# Mutations in a minibinder against ribosomal protein L6

The binder covers a mostly helical surface of bacterial 50S ribosomal protein L6, where a patch of alanine and leucine is bordered by arginine and lysine side chains. Nothing here is measured in a laboratory: the structures are predicted, and each effect is judged from a model's assessment of the interface.

Target sequence: MSRVAKAPVVVPAGVDVKINGQVITIKGKNGELTRTLNDAVEVKHADNTLTFGPRDGYADGWAQAGTARALLKLNGYRCYRRLH

Starting binder, 94 residues: SNEPADDALEALLIARANYKSIASSPSKKRRVRRMLRRKEAEVRRGVRSPRLKRLFRRLKNIFFRMLGGPSKKELDRLFWELAEVTEEFIDELQ

Modelled complex:
């Protein structure tokens, strides 16, 4: 069980997130990117947060969820880069 | 700037997400090792933070061990260590 994968990611103000199946688009003031998540990962967007977990029928779903969380956290920071 | 560090971590995380495909192919392993060495060189050249340099070297070495054919028990341990160091790296970027 990945401790990191279970921690929600708060979507920063000024960052917009759209999810269509396994495709997630992150748009901020400094950029936009689209990323296709590994088939083993389920992501949910609710209450201004992203949560990550395994999809049924995939081995290593929690491992993949942790990787996806790290990528999206990094990508969100990139799209809403600090200016100070 | 920390742009080389951000870029290097992203490349490593993408490789991690494709681990099974990479690990099963000697040519993909060679290509990914070469790419990550290149990213480390860019970090060493372009990033002033000694801690970011050390953290990426550690991430690279962990991932290289994952590609080296470890036992299932050792692979699980390496995966967890990689995840922990990744969080430290992201925190340092902020």
């Amino acid at each position: 069980m990945s401790r990191v994968a279970k921690a929600p990611v708060v979507v920063p103000a000024g960052v917009d997130v759209k999810i269509n199946g396994q495709v997630i688009t992150i748009k901020g003031k400094n950029g936009e990117l689209t990323r296709t998540l590994n088939d083993a990962v389920e992501v949910k967007h609710a209450d201004n947060t992203l949560t990550f977990g395994p999809r049924d029928g995939y081995a290593d779903g929690w491992a993949q969820a942790g990787t996806a969380r790290a990528l999206l956290k990094l990508n969100g920071y990139r799209c809403y880069r600090r200016l100070h | 700037s920390n742009e080389p560090a951000d870029d290097a971590l992203e490349a490593l995380l993408i490789a991690r997400a494709n681990y099974k495909s990479i690990a099963s192919s000697p040519s993909k392993k060679r290509r990914v090792r070469r790419m990550l060495r290149r990213k480390e060189a860019e970090v060493r050249r372009g990033v002033r933070s000694p801690r970011l340099k050390r953290l990426f070297r550690r991430l690279k070495n962990i991932f290289f061990r994952m590609l080296g054919g470890p036992s299932k028990k050792e692979l699980d341990r390496l995966f967890w260590e990689l995840a922990e160091v990744t969080e430290e790296f992201i925190d340092e970027l902020q």

The binder touches the target mainly through its first and fourth helices. On helix 1, L9 and L13 cover target A70, L71 and L74, while D6 and E10 pair with target arginines. On helix 4, E87 pairs with target R69 and K73, and I90 rests against target A70 and K73.

Each candidate is made from the reference, the best design so far, and compared with it. Mutations carry forward only when a candidate becomes the reference. Residues are the binder's unless marked as the target's.

1. What does D6I+E87W+I90M do to the starting design? It ranks lower. The candidate cannot be placed reliably, so its contacts are unknown. Losing the salt bridges from D6 to target R78 and from E87 to target R69 and K73 is a plausible cause, though the change at I90 may contribute.

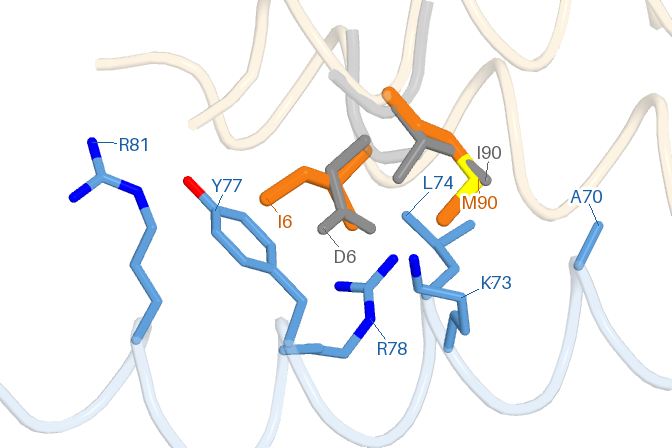
D6I and I90M near target A70, K73, L74 and R78, with old side chains gray, new ones orange and target residues blue. Throughout, dashed lines are the polar contacts of just the one model drawn; the text counts only contacts that most of the models share.

2. How does E10D+I14L, on helix 1, fare? Predicted affinity falls sharply, and no dependable pose emerges. E10 forms salt bridges with target R35 and R78 and a hydrogen bond with target N75, whereas I14 only grazes target R35 and L71. Aspartate may be too short to reach E10's partners, but the two mutations are not separated.

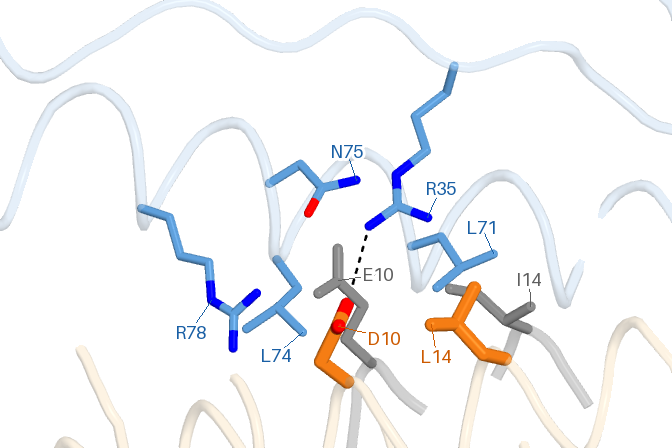
E10D and I14L beside target R35, L71, N75 and R78.

3. What follows from E87Y alone? It is predicted to impair binding greatly. The tyrosine's placement is uncertain, but a neutral ring cannot replace glutamate's salt bridges to target R69 and K73, and it may fit poorly beside target V4.

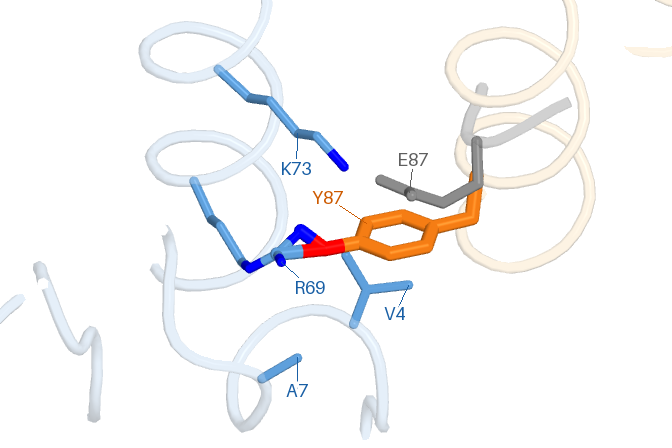
E87Y with target V4, R69 and K73.

4. Where does E10N rank? It ranks lower, with its pose unresolved. Asparagine can still form hydrogen bonds, but it is shorter than glutamate and uncharged, which probably suits the site between target R35 and R78 less well.

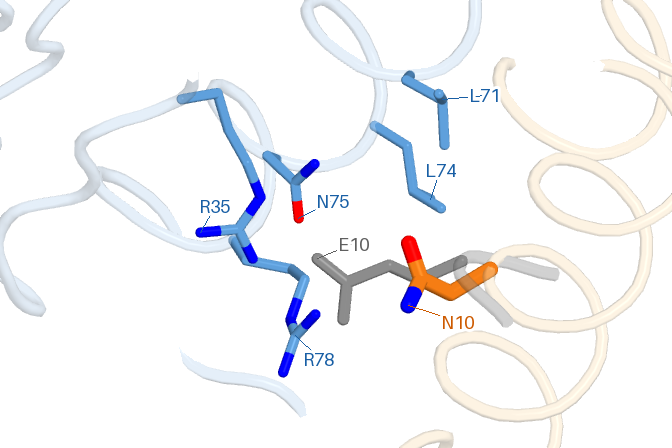
E10N among target R35, N75 and R78.

5. What is the effect of F79N, on helix 4? Predicted affinity rises sharply, and this candidate becomes the reference. F79 has no consistent target contact, N79 only brushes target D60 and A63, and R16 loses its hydrogen bond to target T67. A small polar residue may sit more easily at this edge, but the contacts do not explain so large a gain.

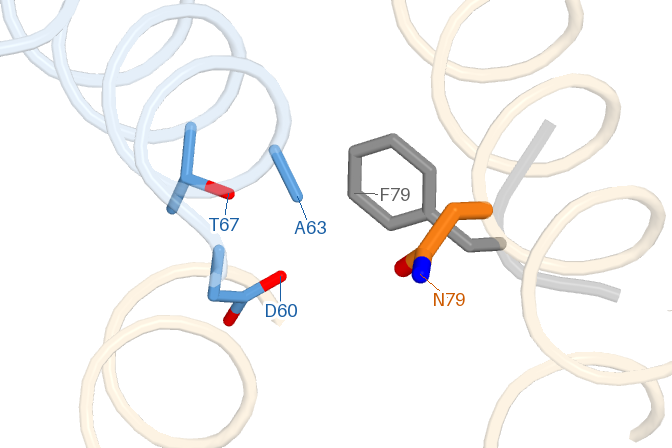
F79N near target D60, A63 and T67.

6. Does the neighbouring mutation W80D matter? Predicted affinity is about the same, so it is not kept. In the reference, W80 makes no lasting contact, and D80 only skims target M1 and S2. The large ring therefore seems dispensable.

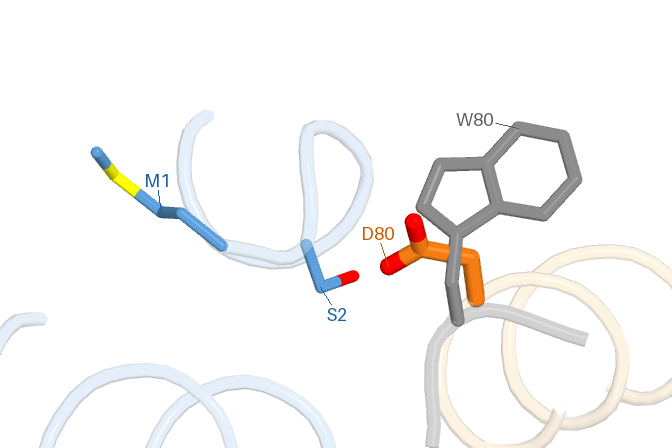
W80D beside target M1 and S2.

7. How does L13E+L93E compare? It ranks far lower and has no trustworthy pose. L13 lies against target T67, A70 and L71, while L93, at the end of helix 4, meets target Y77 through packing and a backbone hydrogen bond. Charges on these largely nonpolar contacts probably cost more in lost hydration than they return, though each mutation's share is unknown.

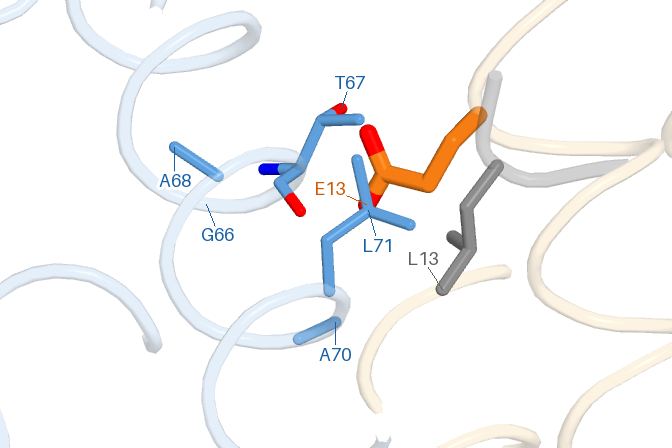
L13E, laid onto the reference's pose, with target T67, A70 and L71.

8. What comes of R16K+V47F+L93V? The ranking hardly moves, and the reference stays. K16 trades arginine's salt bridge with target D60 for hydrogen bonds to target A63, Q64 and T67, and N79 settles against target A63. Meanwhile V93 loses target Y77, and the links from D6, A17 and I90 to target R78, Q64 and K73, respectively, disappear. Loop position 47 stays out of the interface. The gains and losses may cancel.

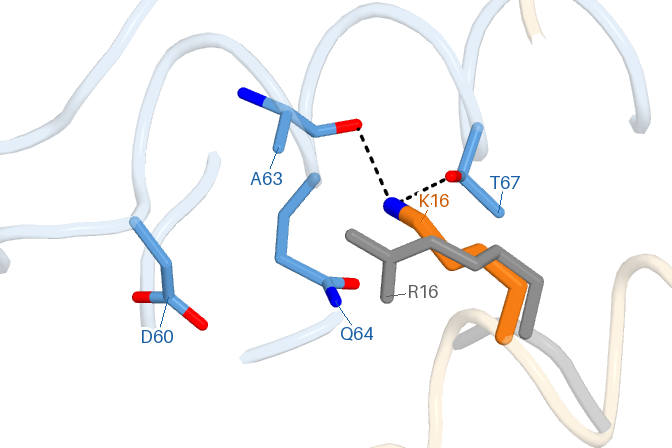
R16K with target D60, A63, Q64 and T67.

9. What does D6E+W80D do? It is predicted to improve binding and becomes the reference, with F79N retained. On helix 1, E6 keeps the contact with target L74 and the salt bridge to target R78, and adds a bridge to target R81. D80 now hydrogen-bonds to the backbone of target S2. Since W80D alone changes little, glutamate's longer reach is the likelier cause, although the two may cooperate.

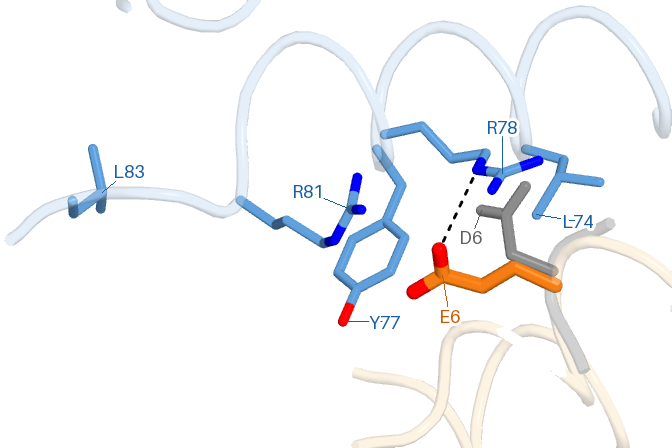
D6E near target L74, R78 and R81.

10. How does A83Q, on helix 4, affect the design? Predicted affinity is essentially unchanged, and alanine stays. A83 packs against target V4, whereas Q83 hydrogen-bonds to the backbone of target A63, apparently an even exchange.

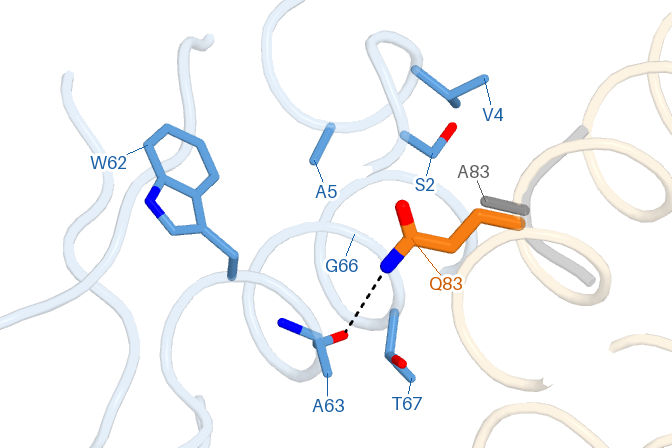
A83Q among target V4, W62, A63 and T67.

11. What happens with R16Y, on helix 1? Predicted affinity is lower. Y16 keeps arginine's packing against target T67 and also reaches target M1, while K20 gains a salt bridge to target D60. These added contacts do not account for the drop, and they show that touching more of the target need not help.

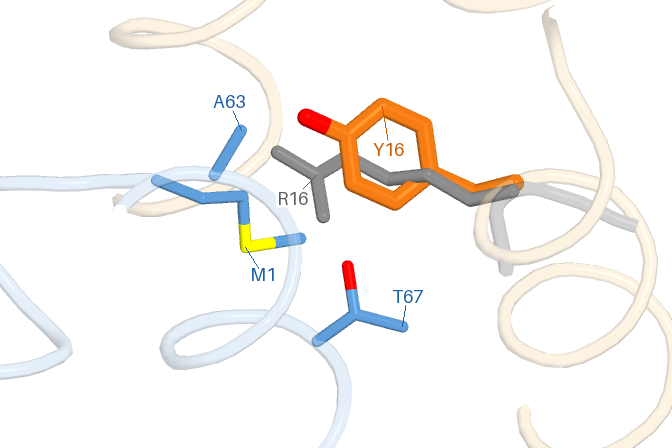
R16Y with target M1, A63 and T67.

12. Where does L13E+R16E stand? It ranks far lower, and its position on the target is uncertain. In the reference, L13 covers target A70 and L71, and R16 leans on target T67. Both candidates containing L13E fall steeply, which suggests that this patch disfavors a charge, although neither tests that mutation alone.

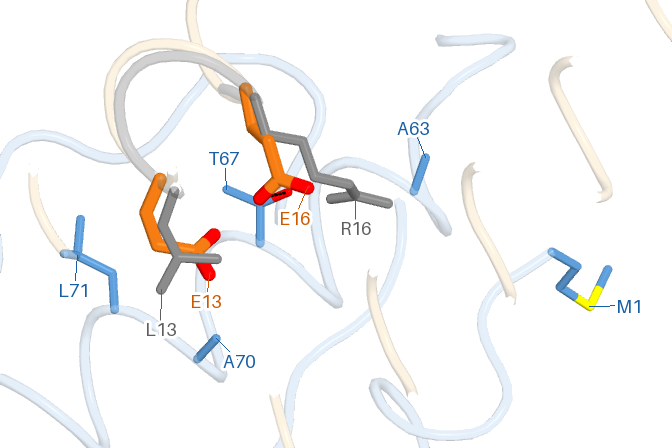
L13E and R16E near target T67, A70 and L71.

13. Does A17T, on helix 1, shift the ranking? It leaves it about level and is not adopted. Both residues make a backbone hydrogen bond with target Q64, an interaction that probably depends little on which small side chain is present.

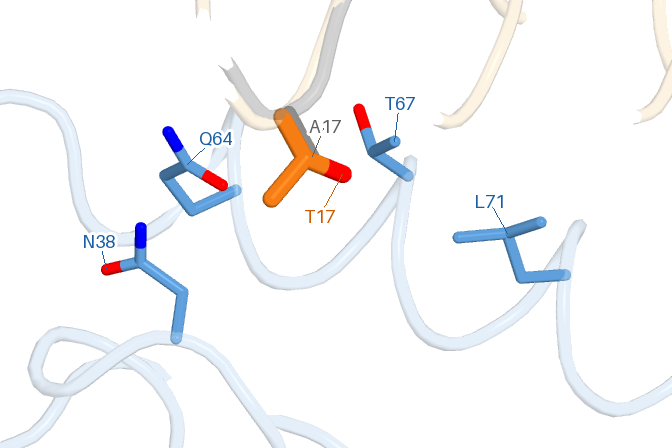
A17T beside target N38, Q64 and T67.

14. What results from E10Y+E84A+Q94A? Predicted affinity falls steeply. Y10 lies against target L71 and L74 and hydrogen-bonds to target R35, but glutamate's salt bridges and its bond to target N75 are gone. Position 84 grazes target V4 either way, and the terminal A94 retains little of glutamine's contact with target Y77. Candidate 4 makes position 10 the main suspect without clearing the others.

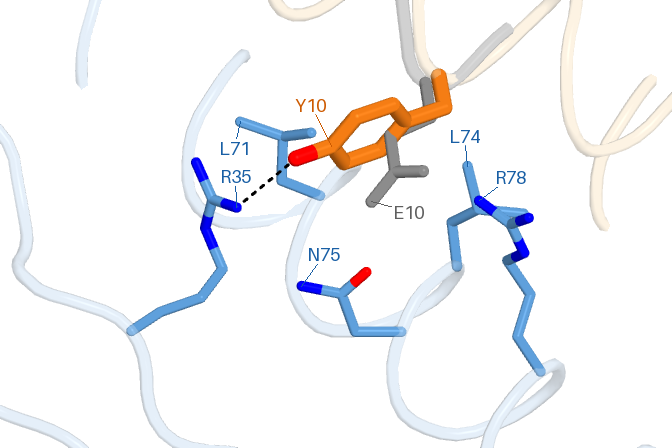
E10Y with target R35, L71, L74, N75 and R78.

15. How does N2D+L9M+E87D perform? It is predicted to impair binding. Loop position 2 remains free of the target, M9 still meets target L74, and D87 keeps glutamate's contacts with target V4, R69 and K73. D91 even gains a salt bridge to target K73. The shorter acid might bridge with poorer geometry, but the contacts offer no clear explanation.

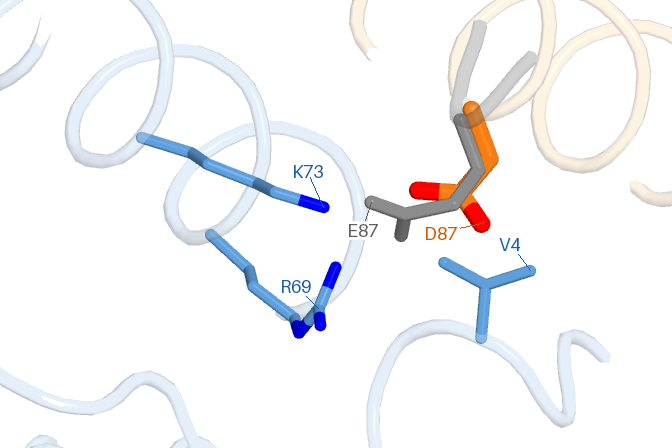
E87D near target V4, R69 and K73.

16. What about E87L? This candidate ranks lower. Leucine preserves the packing against target V4 but loses the salt bridges to target R69 and K73, and a new contact between E3 and target R82 does not make up the difference. Together with E87Y, this suggests that position 87 needs charge as well as packing.

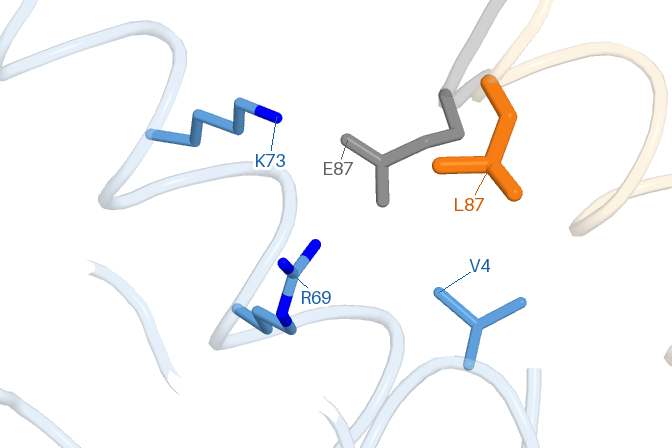
E87L beside target V4, R69 and K73.

17. What does L9V+L13M+I14E do on helix 1? Predicted affinity is higher, and the candidate becomes the reference. V9 still touches target L74, and M13 covers target T67 as well as A70 and L71. E14 turns a glancing contact with target R35 into a salt bridge, and D91 gains one with target K73. Broader packing and better charge pairing may both help, but no mutation is tested alone.

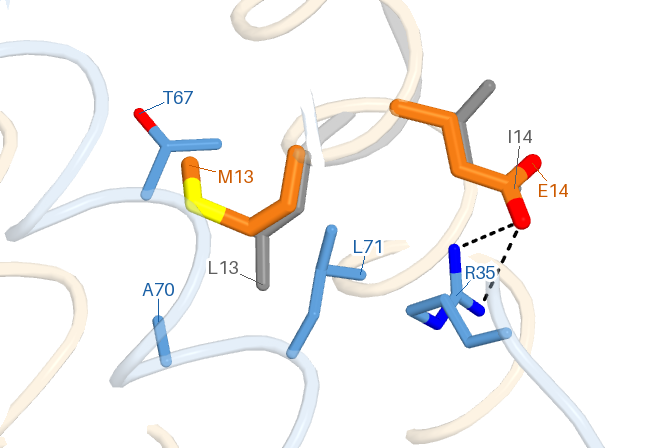
L13M and I14E with target R35, T67, A70 and L71.

The best design overall is candidate 17, which carries D6E+L9V+L13M+I14E+F79N+W80D. It ranks far higher than the start, and its interface is predicted with confidence.

Final sequence: SNEPAEDAVEALMEARANYKSIASSPSKKRRVRRMLRRKEAEVRRGVRSPRLKRLFRRLKNIFFRMLGGPSKKELDRLNDELAEVTEEFIDELQ

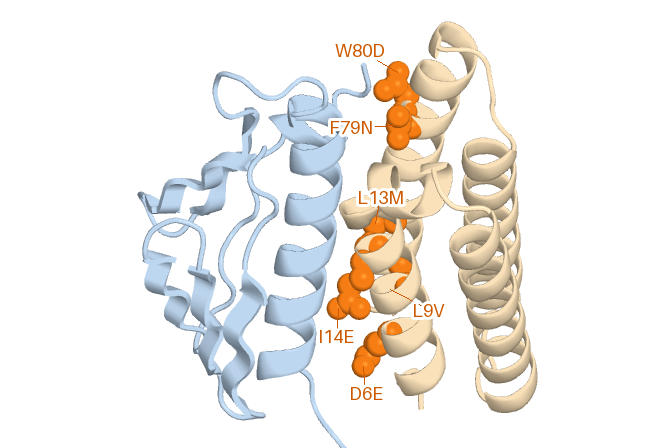
The final complex, with the target pale blue, the binder pale orange and side chains that differ from the start shown as orange spheres.

Against this target, the predictions favor a nonpolar centre flanked by acids. Binder positions 9, 13 and 90 supply hydrophobic side chains for target A70, L71 and L74. Glutamate is preferred at position 10, facing target R35, N75 and R78, and at position 87, facing target R69 and K73. Single mutations support both preferences. The best design extends this pairing with glutamates at 6 and 14 and with the existing E3, D7 and D91.

At the edges, the predictions strongly favor asparagine over phenylalanine at 79 and prefer arginine to tyrosine at 16, while positions 17, 80 and 83 tolerate the substitutions tried. They argue against removing the charge at 10 or 87. On the less direct evidence of combined mutations, they also disfavor shortening those two glutamates or placing an acid at 13.